# Antibody replacements at the surface of RuvA

The target is the Holliday junction branch migration complex subunit RuvA, from unclassified Rickettsiales.

Target sequence: MIVKLNGSLDFINDDSIHIEVNGVVYRVFISTKDFKNLSKVGEAIEINIHEILREDARYLFGFLSLDEKLIFEDLIKVQGVGGKMALNIIGSLDVDEIVRTVRENNTINFTKISGIGNKVSQRLINELKDKIDKGLYNIQEDNLGSKSESSIYNDLSSCLVNLGYQLKICEEVSRRVLNQNKDIRLEESIPIALKIIKTYQTKV

Starting antibody Fv, numbered sequentially along each chain: VH: QVQLVQSGAEVKKPGASVKVSCKASGYTFTKYTIHWVRQAPGQGLEWMGEIKPKNGKTNYNEKFKSRVTMTRDTSTSTVYMELSSLRSEDTAVYYCARERRNNYLGLWGQGTTVTVSS VL: DIQMTQSPSSLSASVGDRVTITCRASQGVRNLLAWYQQKPGKAPKLLIYSALFDATGVPSRFSGSGSGTDFTFTISSLQPEDIATYYCQQSFSDPYTFGQGTKLEIK

In silico complex, binder last:
Amino acid sequence: MIVKLNGSLDFINDDSIHIEVNGVVYRVFISTKDFKNLSKVGEAIEINIHEILREDARYLFGFLSLDEKLIFEDLIKVQGVGGKMALNIIGSLDVDEIVRTVRENNTINFTKISGIGNKVSQRLINELKDKIDKGLYNIQEDNLGSKSESSIYNDLSSCLVNLGYQLKICEEVSRRVLNQNKDIRLEESIPIALKIIKTYQTKV
Amino acid sequence: QVQLVQSGAEVKKPGASVKVSCKASGYTFTKYTIHWVRQAPGQGLEWMGEIKPKNGKTNYNEKFKSRVTMTRDTSTSTVYMELSSLRSEDTAVYYCARERRNNYLGLWGQGTTVTVSS
Amino acid sequence: DIQMTQSPSSLSASVGDRVTITCRASQGVRNLLAWYQQKPGKAPKLLIYSALFDATGVPSRFSGSGSGTDFTFTISSLQPEDIATYYCQQSFSDPYTFGQGTKLEIK
């Protein structure tokens, strides 16, 4: 499972970029707003990845910030929301606008996005409301994204997986810990994450 | 309250410099890029450049690059725009604005009038 | 530099009229287009972002449409307080250029 690419920007297309990593070139789909924040062709690029495996292809969706990746992952869990549609949502509305749209039950705001009808819009609101109420989207966003925050997220998630917890739970707990504890070091985050992850396991 | 408050009006002679301040309050200063936009009397809006308060990185419109300097002071949550070698055509209202929604300018200062006259 | 051309440069309309202003980019800007309202002596106010979406607190009579190079801003039923100059701005490529503005007056 690919979770990050660290390489060089090889080519820019209409809806995707090409990233070269040690002679291998990956096609990565990105949001409209991330295009303006790209490095120049030939320069180094670090990008967060969500991989979707299909029978006939591997799709890589890329995010310059961890906040974008985290909301994308929740969006695609909604019935009728695929990777392209989720990128369109993120390219049109940032995280705090998505939060506001859900809190205000503003179905019309989502339907402005191509391919989103009333039913999908209502499902988006219903299914995101719980995540928003739990405070899972309160990560402070910088327009450049923090490399150390992204690195700690990946390392913490890996630590929890290595301890035998389910990947989905590990990722959710890691996101929650980093949202609630600014500037935390990895070694400080592990005890906090272990306390939280036990509440998930208790429910099972 | 979330706001940007700019320094007062300035009258300058040609060839001088002006430094306009923009003080941010009510939000995390280092989180959002600050842009500078000017408007000559009776004219449209002109983007001058931007500064990232977190690291001080700037991006200037090439039209002004040789004469403009943008700085910030994180201890006072203030950005500054300095324009040197002033000309009469630099007479304008200068606005600071906070980036919102990927360079959309959702929060604006009140504007600072700079008059350049002999 | 990407030039943004607004049309018309000025217009007069009656209260209750539907008002349409267009903005054309010299090259594609995707959906990275905003609309601002500016009243005399005031700072601009963001009305529409990402070509389509109303900013916080903006009345529903204001709307935007379009993508790529051709964009439209609409006031569905003109109100007296809508007297202003309206600007589009692209945020796709620096310098982030504005249109020349459209001055809107009430008949």
């Amino acid at each position: 499972m690919i979770v990050k690419l660290n390489g060089s920007l090889d080519f820019i297309n209409d809806d995707s970029i090409h990233i070269e990593v040690n002679g291998v070139v990956y096609r990565v789909f990105i949001s409209t707003k991330d295009f303006k924040n790209l490095s120049k062709v030939g320069e180094a690029i670090e990008i967060n990845i969500h991989e979707i495996l299909r029978e006939d292809a591997r799709y890589l969706f890329g995010f310059l910030s961890l906040d974008e990746k985290l909301i994308f992952e929740d969006l695609i869990k909604v019935q009728g929301v695929g990777g392209k549609m989720a990128l369109n949502i993120i390219g049109s509305l940032d995280v705090d606008e998505i939060v506001r749209t859900v809190r205000e039950n503003n179905t019309i705001n989502f339907t402005k996005i191509s391919g989103i009808g009333n039913k999908v819009s209502q499902r988006l609101i219903n299914e995101l409301k719980d995540k928003i109420d739990k405070g899972l989207y309160n990560i402070q966003e910088d327009n450049l994204g923090s490399k150390s925050e992204s690195s700690i997220y990946n390392d913490l998630s890996s630590c929890l997986v290595n301890l035998g917890y389910q990947l989905k739970i590990c990722e959710e707990v890691s996101r929650r810990v980093l949202n609630q504890n600014k500037d935390i070091r990895l070694e400080e985050s592990i005890p906090i994450a272990l306390k939280i992850i036990k509440t998930y396991q208790t429910k099972v | 309250q979330v706001q940007l408050v700019q320094s007062g009006a300035e009258v300058k002679k040609p060839g001088a410099s002006v430094k306009v301040s923009c003080k941010a309050s009510g939000y995390t200063f280092t989180k959002y890029t600050i842009h500078w936009v000017r408007q000559a009397p009776g004219q449209g809006l002109e983007w001058m450049g931007e500064i990232k308060p977190k690291n001080g990185k700037t991006n200037y419109n090439e039209k002004f690059k040789s004469r403009v300097t943008m700085t910030r002071d994180t201890s006072t949550s203030t950005v500054y725009m300095e324009l040197s070698s002033l000309r009469s055509e630099d007479t304008a209202v200068y606005y600071c604005a906070r980036e919102r929604r990927n360079n959309y300018l959702g929060l604006w200062g009140q504007g600072t009038t700079v008059t350049v006259s002999s | 530099d990407i030039q943004m051309t607004q049309s018309p440069s000025s217009l007069s309309a009656s209260v209750g009229d539907r008002v349409t202003i267009t903005c054309r980019a010299s090259q594609g800007v995707r959906n990275l287009l905003a609309w601002y309202q500016q009243k005399p002596g005031k700072a601009p106010k963001l009305l529409i972002y990402s070509a389509l979406f109303d900013a916080t607190g903006v009345p529903s009579r204001f709307s935007g449409s379009g993508s790529g190079t051709d964009f439209t801003f609409t006031i569905s039923s003109l109100q007296p307080e809508d007297i202003a100059t309206y600007y589009c701005q692209q945020s796709f490529s620096d310098p982030y250029t504005f249109g020349q503005g459209t001055k809107l007056e009430i008949k």

Every structure and every effect on binding described here is a computational prediction rather than a measurement.

## Step 1: light 92

Would the light Phe92→Asp variant outcompete the starting design, our first reference?

Prediction: No, plausibly it would lose. Phe92, in light CDR3, only grazes target Lys36. Aspartate might seem a natural partner for that lysine, but the variant cannot be placed on the target with confidence. The site may prefer a nonpolar side chain. Phe92 stays.

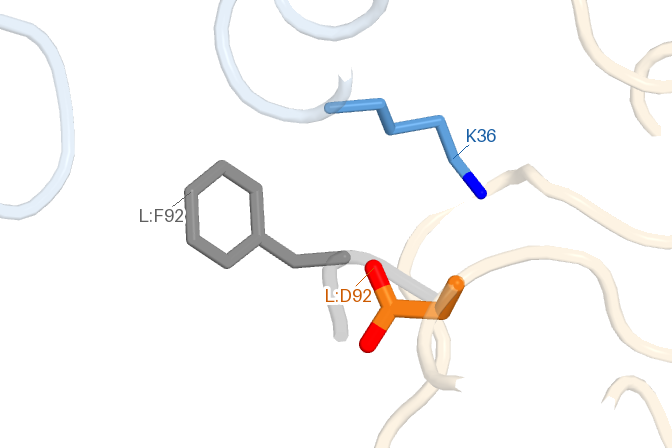
Light Phe92→Asp near target Lys36, with the old side chain gray, the new one orange and target residues blue. The close-ups each come from a single predicted structure, whose polar contacts are dashed; the text follows the consensus of the predictions, so the two can differ.

## Step 2: light 30

Would the antibody bind better or worse after light Arg30→His?

Prediction: Better. Arg30, in light CDR1, hydrogen-bonds to the backbone of target Asp14 and lies against Asp14, Thr32 and Phe35. The shorter histidine keeps only the Thr32 contact, and the antibody shifts. Fewer contacts do not explain a gain, though the new placement might. This variant becomes the reference.

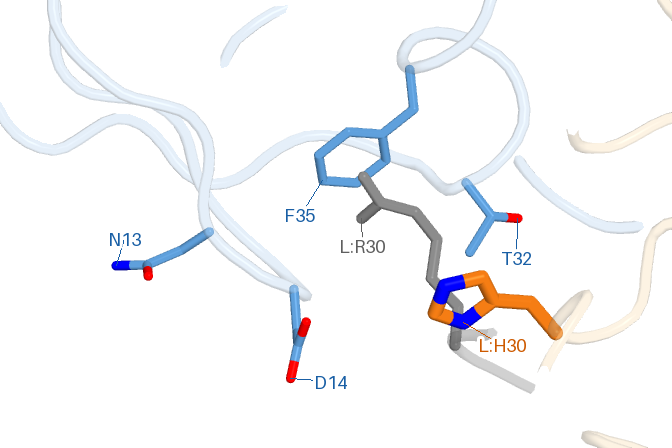
Light Arg30→His with target Asn13, Asp14, Thr32 and Phe35.

## Step 3: light 52

Does light Leu52→Ala represent an improvement in binding?

Prediction: No; binding is neither better nor worse. In light CDR2, both leucine and alanine rest against target Lys112 and hydrogen-bond to it through their backbone, which suggests the larger side chain adds little. Light Asn31 loses a hydrogen bond to target Thr32 at no apparent cost. The reference keeps Leu52.

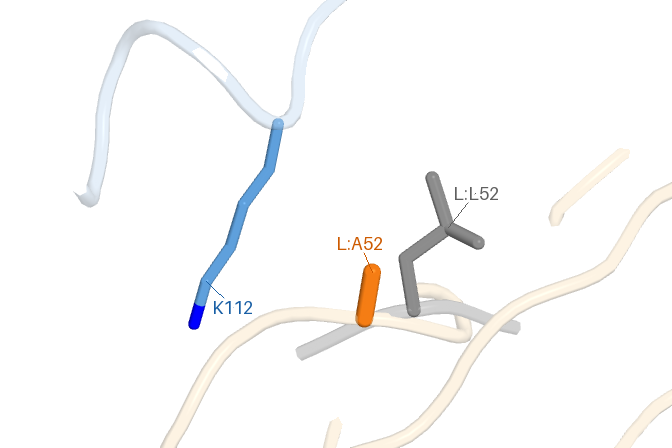
Light Leu52→Ala beside target Lys112.

## Step 4: heavy 31 and 101, light 52 and 56

Do heavy Lys31→Asn and Arg101→Gly, with light Leu52→Tyr and Thr56→Ser, favour binding or disfavour it?

Prediction: They strongly disfavour it. In the reference, heavy Lys31 touches target Gln140, while heavy Arg101, in CDR3, forms a salt bridge with target Glu68 and rests on target Asp94. Light Leu52 meets target Lys112, and light Thr56 hydrogen-bonds to target Arg100. The variant has no reliable placement. Glycine may loosen the loop or tyrosine crowd its site, but the four effects cannot be separated. None is kept.

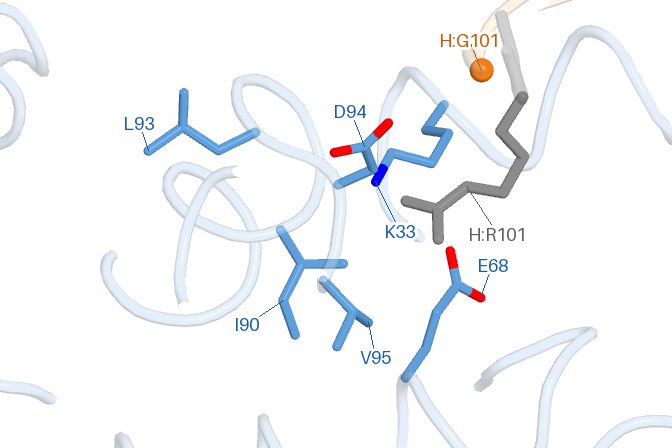
Heavy Arg101→Gly with target Lys33, Glu68, Leu93 and Asp94.

## Step 5: heavy 102 and light 92

Up, down or flat: how do heavy Asn102→Thr and light Phe92→Leu affect binding?

Prediction: Up. Heavy Asn102 lies against target Lys33 and Lys36; in the shifted complex, threonine instead uses its backbone to hydrogen-bond to target Asp94. Where light Phe92 brushes Lys36, leucine settles against target Phe35, a suitably nonpolar partner, and forms a backbone-to-backbone hydrogen bond with target Asn37.

Light His30 and Asn31 also gain packing, and heavy Arg100 moves away from the like charge of target Arg100. Either replacement could be responsible, and both enter the reference.

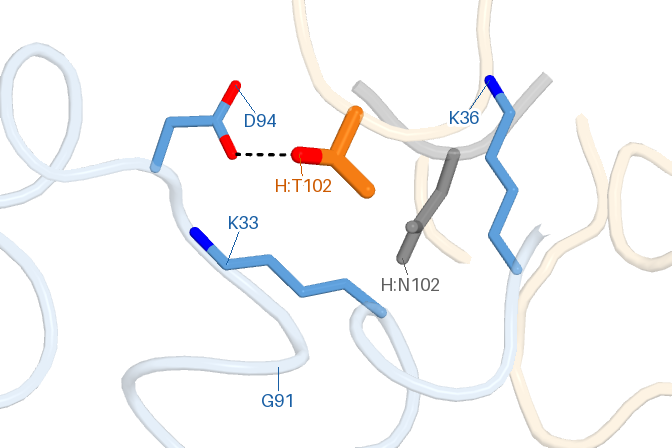
Heavy Asn102→Thr with target Lys33, Lys36, Gly91 and Asp94.

## Step 6: light 53

What is the consequence of light Phe53→Arg for target engagement?

Prediction: Probably much weaker engagement. The phenylalanine, in light CDR2, nestles among target Ser92, Leu93, Asn109, Lys112 and Ile113. With arginine, no dependable complex emerges. The likely reason is that a flexible, charged side chain suits the leucine and isoleucine poorly and brings positive charge near Lys112. Phe53 remains.

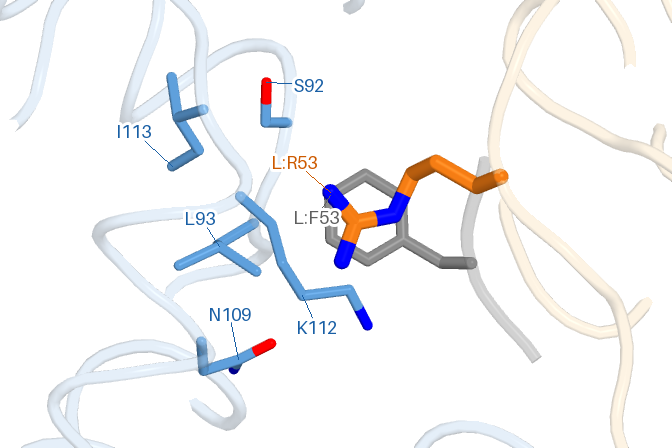
Light Phe53→Arg among target Ser92, Leu93, Asn109, Lys112 and Ile113.

## Step 7: heavy 101 and 102, light 32 and 92

Would a variant with heavy Arg101→His and Thr102→Gly, plus light Leu32→Phe and Leu92→Phe, outcompete the reference?

Prediction: No, plausibly it would lose by a wide margin. In the reference, both heavy residues engage target Asp94. Light Leu32 lies against target Thr32 and Lys33, and light Leu92 against target Phe35. The variant's position on the target is uncertain. A floppier heavy loop or two bulkier light side chains could be the cause, but neither is tested alone. All four are dropped.

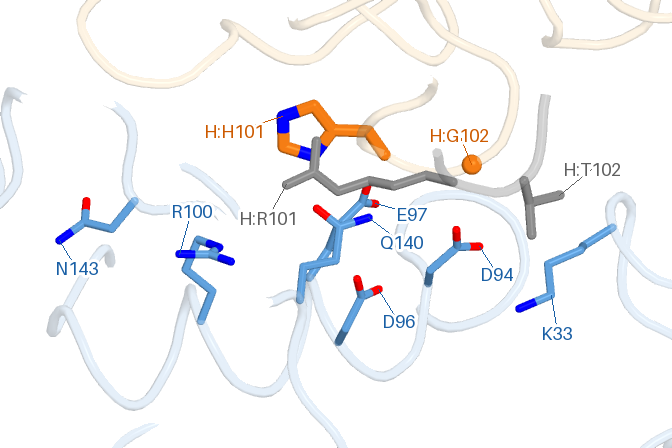
Heavy Arg101→His and Thr102→Gly with target Lys33, Asp94, Asp96 and Glu97.

## Step 8: heavy 104

Would the antibody bind better or worse after heavy Tyr104→His?

Prediction: Better. This CDR3 tyrosine has no consistent contact with the target, and histidine only just reaches target Asp94, so the benefit seems indirect. As the antibody shifts, heavy Glu50 gains a salt bridge with target Lys36. Heavy Lys52 gains a hydrogen bond to target Asn37, although it also nears the like charge of Lys36. These gains may outweigh the contacts that light His30 and Asn31 lose with target Phe35 and Thr32. His104 joins the reference.

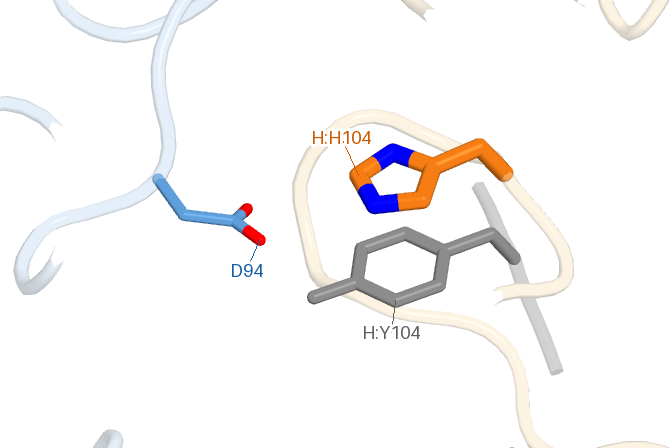
Heavy Tyr104→His near target Asp94.

## Step 9: heavy 32 and 101, light 49 and 93

Do heavy Tyr32→Ser and Arg101→Asn, with light Tyr49→His and Ser93→Ile, represent an improvement in binding?

Prediction: Yes, an improvement. Heavy Arg101 has a salt bridge with target Glu68 and a hydrogen bond to target Ser65. Asparagine gives these up, keeps a backbone hydrogen bond to target Lys33 and adds one to target Asp94. In the light framework, Tyr49 lies against target Leu93 and Glu97; histidine loses Leu93 but hydrogen-bonds to the Glu97 acid.

Heavy 32 makes no lasting contact either way, and light 93 still just skims target Lys36. The complex shifts, and light His30 gains a hydrogen bond to target Asp14. The new bonds may explain the gain, but credit belongs to the set, and all four are carried forward.

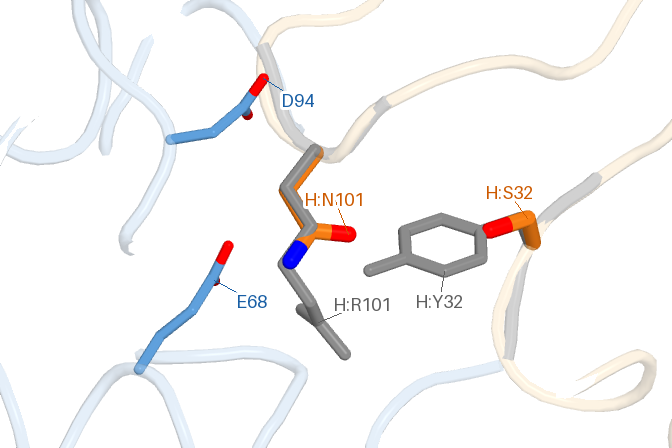
Heavy Arg101→Asn and Tyr32→Ser with target Glu68 and Asp94, the old binder laid onto the new pose.

## Step 10: light 32 and 53

Do light Leu32→Phe and Phe53→Tyr favour binding or disfavour it?

Prediction: They disfavour it heavily. Leu32 fits against target Thr32 and Lys33, and Phe53 occupies the patch around target Leu93 and Ile113. With both replaced, no convincing arrangement is found. A ring at 32 may be too large, as step 7 also hints, or the tyrosine hydroxyl may be unwelcome in a partly nonpolar site. The reference is unchanged.

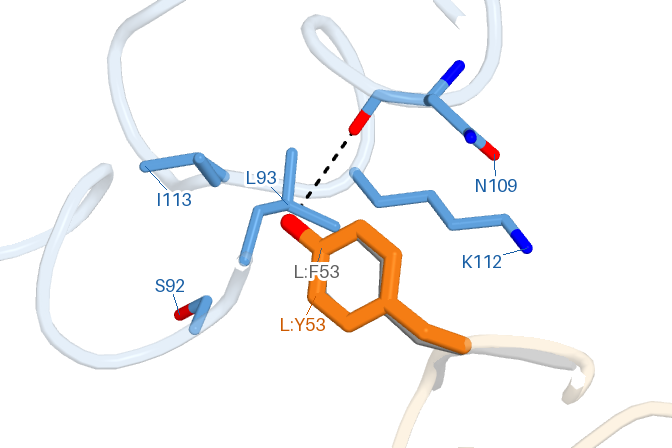
Light Phe53→Tyr with target Ser92, Leu93, Asn109, Lys112 and Ile113.

## Step 11: heavy 102

Up, down or flat: how does heavy Thr102→Asp affect binding?

Prediction: Sharply down. Thr102 now sits against target Ser92, Leu93 and Asp94, hydrogen-bonding to Asp94 through both backbone and side chain. The aspartate variant has no trustworthy placement. It probably trades a hydroxyl that can donate to the target's acid for a charge that repels it. Threonine stays.

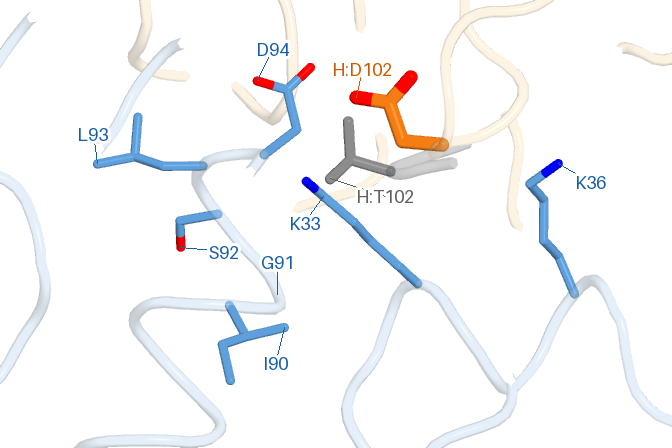
Heavy Thr102→Asp with target Lys33, Ser92, Leu93 and Asp94.

## Step 12: light 52

What is the consequence of light Leu52→Lys for target engagement?

Prediction: Probably no change in engagement. Lysine loses leucine's packing against target Lys112 but preserves the backbone hydrogen bond. Light His30 also loses its bond to target Asp14. As with alanine, the main chain seems to provide what matters here. The reference retains leucine.

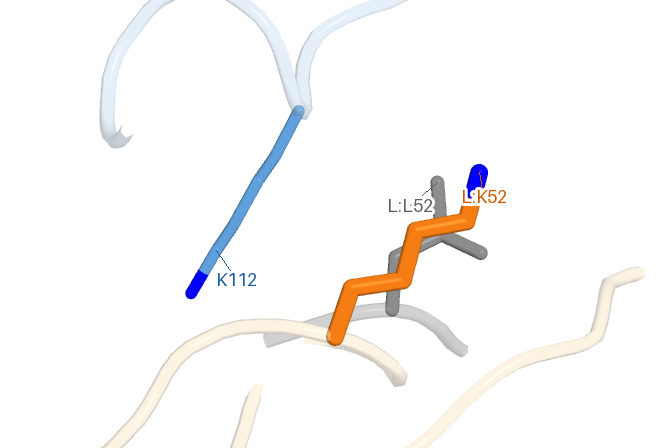
Light Leu52→Lys beside target Lys112.

## Step 13: light 56 and 93

Would a variant with light Thr56→Ile and Ile93→Pro outcompete the reference?

Prediction: No, plausibly it would lose badly. Isoleucine at 56 still touches target Arg100 but lacks the hydroxyl for threonine's hydrogen bond. Proline at 93 packs against target Phe35 and Lys36, where isoleucine only skims the lysine.

The antibody shifts, and heavy Val2, Arg98 and Arg100 pick up target Asp142. Meanwhile heavy Arg100 loses its packing on target Asp94, and heavy Asn101 its bond to target Lys33. The new contacts apparently cannot compensate, whichever replacement drives the move. Neither is kept.

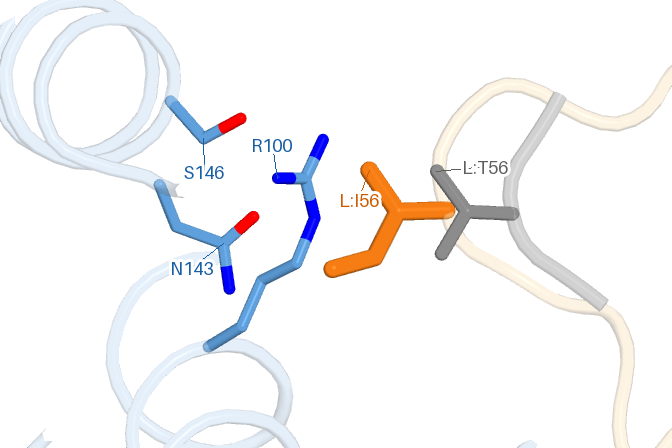
Light Thr56→Ile with target Arg100, Asn143 and Ser146.

## Step 14: heavy 100

Would the antibody bind better or worse after heavy Arg100→Tyr?

Prediction: Much worse, apparently. This CDR3 arginine forms salt bridges with target Asp94 and Asp96. Neutral tyrosine makes only glancing contact with target Asp94, Asp142 and Asn143. The antibody moves, gaining contacts through heavy Asn103 and light Asn31 but losing the hydrogen bonds from heavy Lys52 and Asn101 to target Asn37 and Lys33. The acidic pair seems to need a positive partner, and Arg100 remains.

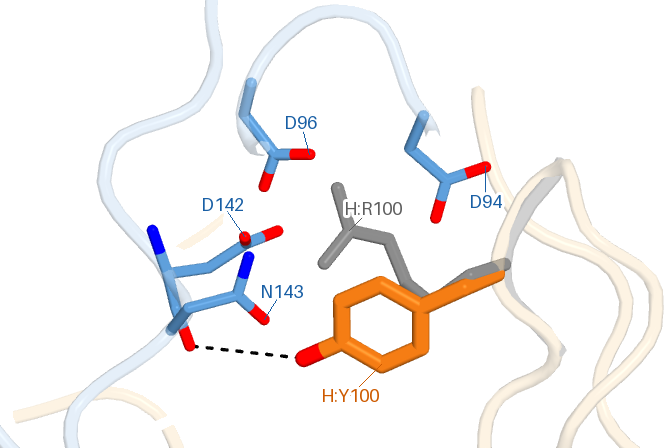
Heavy Arg100→Tyr with target Asp94, Asp96, Asp142 and Asn143.

## Step 15: heavy 31

Does heavy Lys31→Ser represent an improvement in binding?

Prediction: No; binding is neither better nor worse. Lys31, in heavy CDR1, forms a salt bridge with target Asp67. After a shift, serine hydrogen-bonds to target Gln140 instead. The two polar contacts may be worth about the same, or both may matter little. The reference keeps lysine.

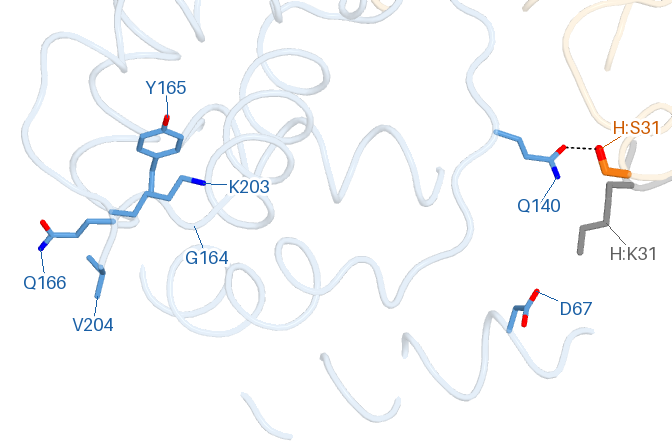
Heavy Lys31→Ser with target Asp67 and Gln140.

## Step 16: heavy 53 and 54, light 93 and 96

Do heavy Pro53→Ala and Lys54→Tyr, with light Ile93→Ser and Tyr96→Gly, favour binding or disfavour it?

Prediction: They disfavour it. The two heavy CDR2 positions have no stable target contact before or after. In light CDR3, Tyr96 lies against target Lys36 and hydrogen-bonds to it, while Ile93 brushes it; glycine and serine lose these contacts. The shifted complex gains contacts through light His30 and Asn31 but loses heavy-chain bonds to target Lys33 and Asn37. Removing the tyrosine is a plausible cause, though it is not isolated. None of the four is adopted.

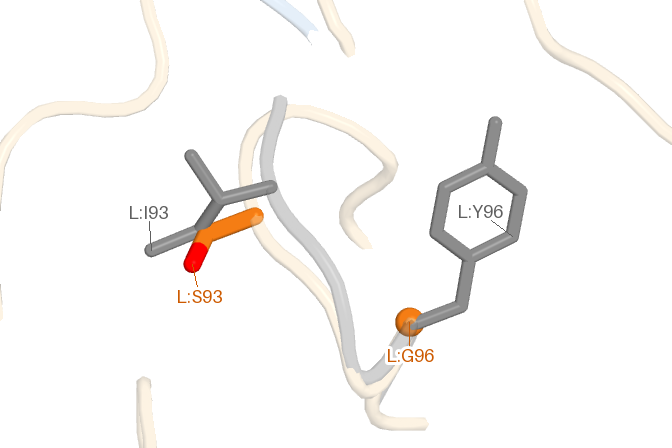
Light Tyr96→Gly and Ile93→Ser, the old binder laid onto the new pose, with no target residue close enough to be drawn.

## The resulting design

The best design is the reference from step 9. It carries heavy Tyr32→Ser, Arg101→Asn, Asn102→Thr and Tyr104→His, with light Arg30→His, Tyr49→His, Phe92→Leu and Ser93→Ile. It is predicted to bind far better than the starting design, with a confidently modelled interface.

Final sequence: VH: QVQLVQSGAEVKKPGASVKVSCKASGYTFTKSTIHWVRQAPGQGLEWMGEIKPKNGKTNYNEKFKSRVTMTRDTSTSTVYMELSSLRSEDTAVYYCARERNTNHLGLWGQGTTVTVSS VL: DIQMTQSPSSLSASVGDRVTITCRASQGVHNLLAWYQQKPGKAPKLLIHSALFDATGVPSRFSGSGSGTDFTFTISSLQPEDIATYYCQQSLIDPYTFGQGTKLEIK

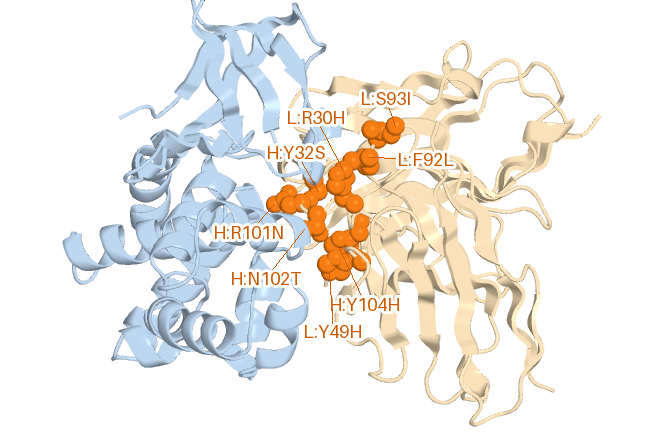
The whole final complex, with the target pale blue, the binder pale orange and side chains that differ from the start as orange spheres.

## What does RuvA want from a binder?

The predictions favour a heavy CDR3 that complements the target's stretch from Ser92 to Asp96. That means a positive arginine at heavy 100 for the two aspartates, and a small, neutral hydrogen-bond donor such as threonine at heavy 102. They also favour a nonpolar ring at light 53, against target Leu93 and Ile113.

In the modelled complex, target Lys36 is held by heavy Glu50 and Glu99 and light Asp94 and Tyr96. Leucines at light 32 and 92 supply compact packing, while light His49 and Thr56 hydrogen-bond to target Glu97 and Arg100. These preferences are less certain, since none is tested alone. Heavy 31 and light 52 tolerate some variety.

The predictions argue against charge at light 53, an acid at heavy 102 or light 92, and removing the charge at heavy 100. More tentatively, they discourage extra bulk at light 32 and replacements that trade the central contacts at target Lys33 and Asp94 for new ones elsewhere.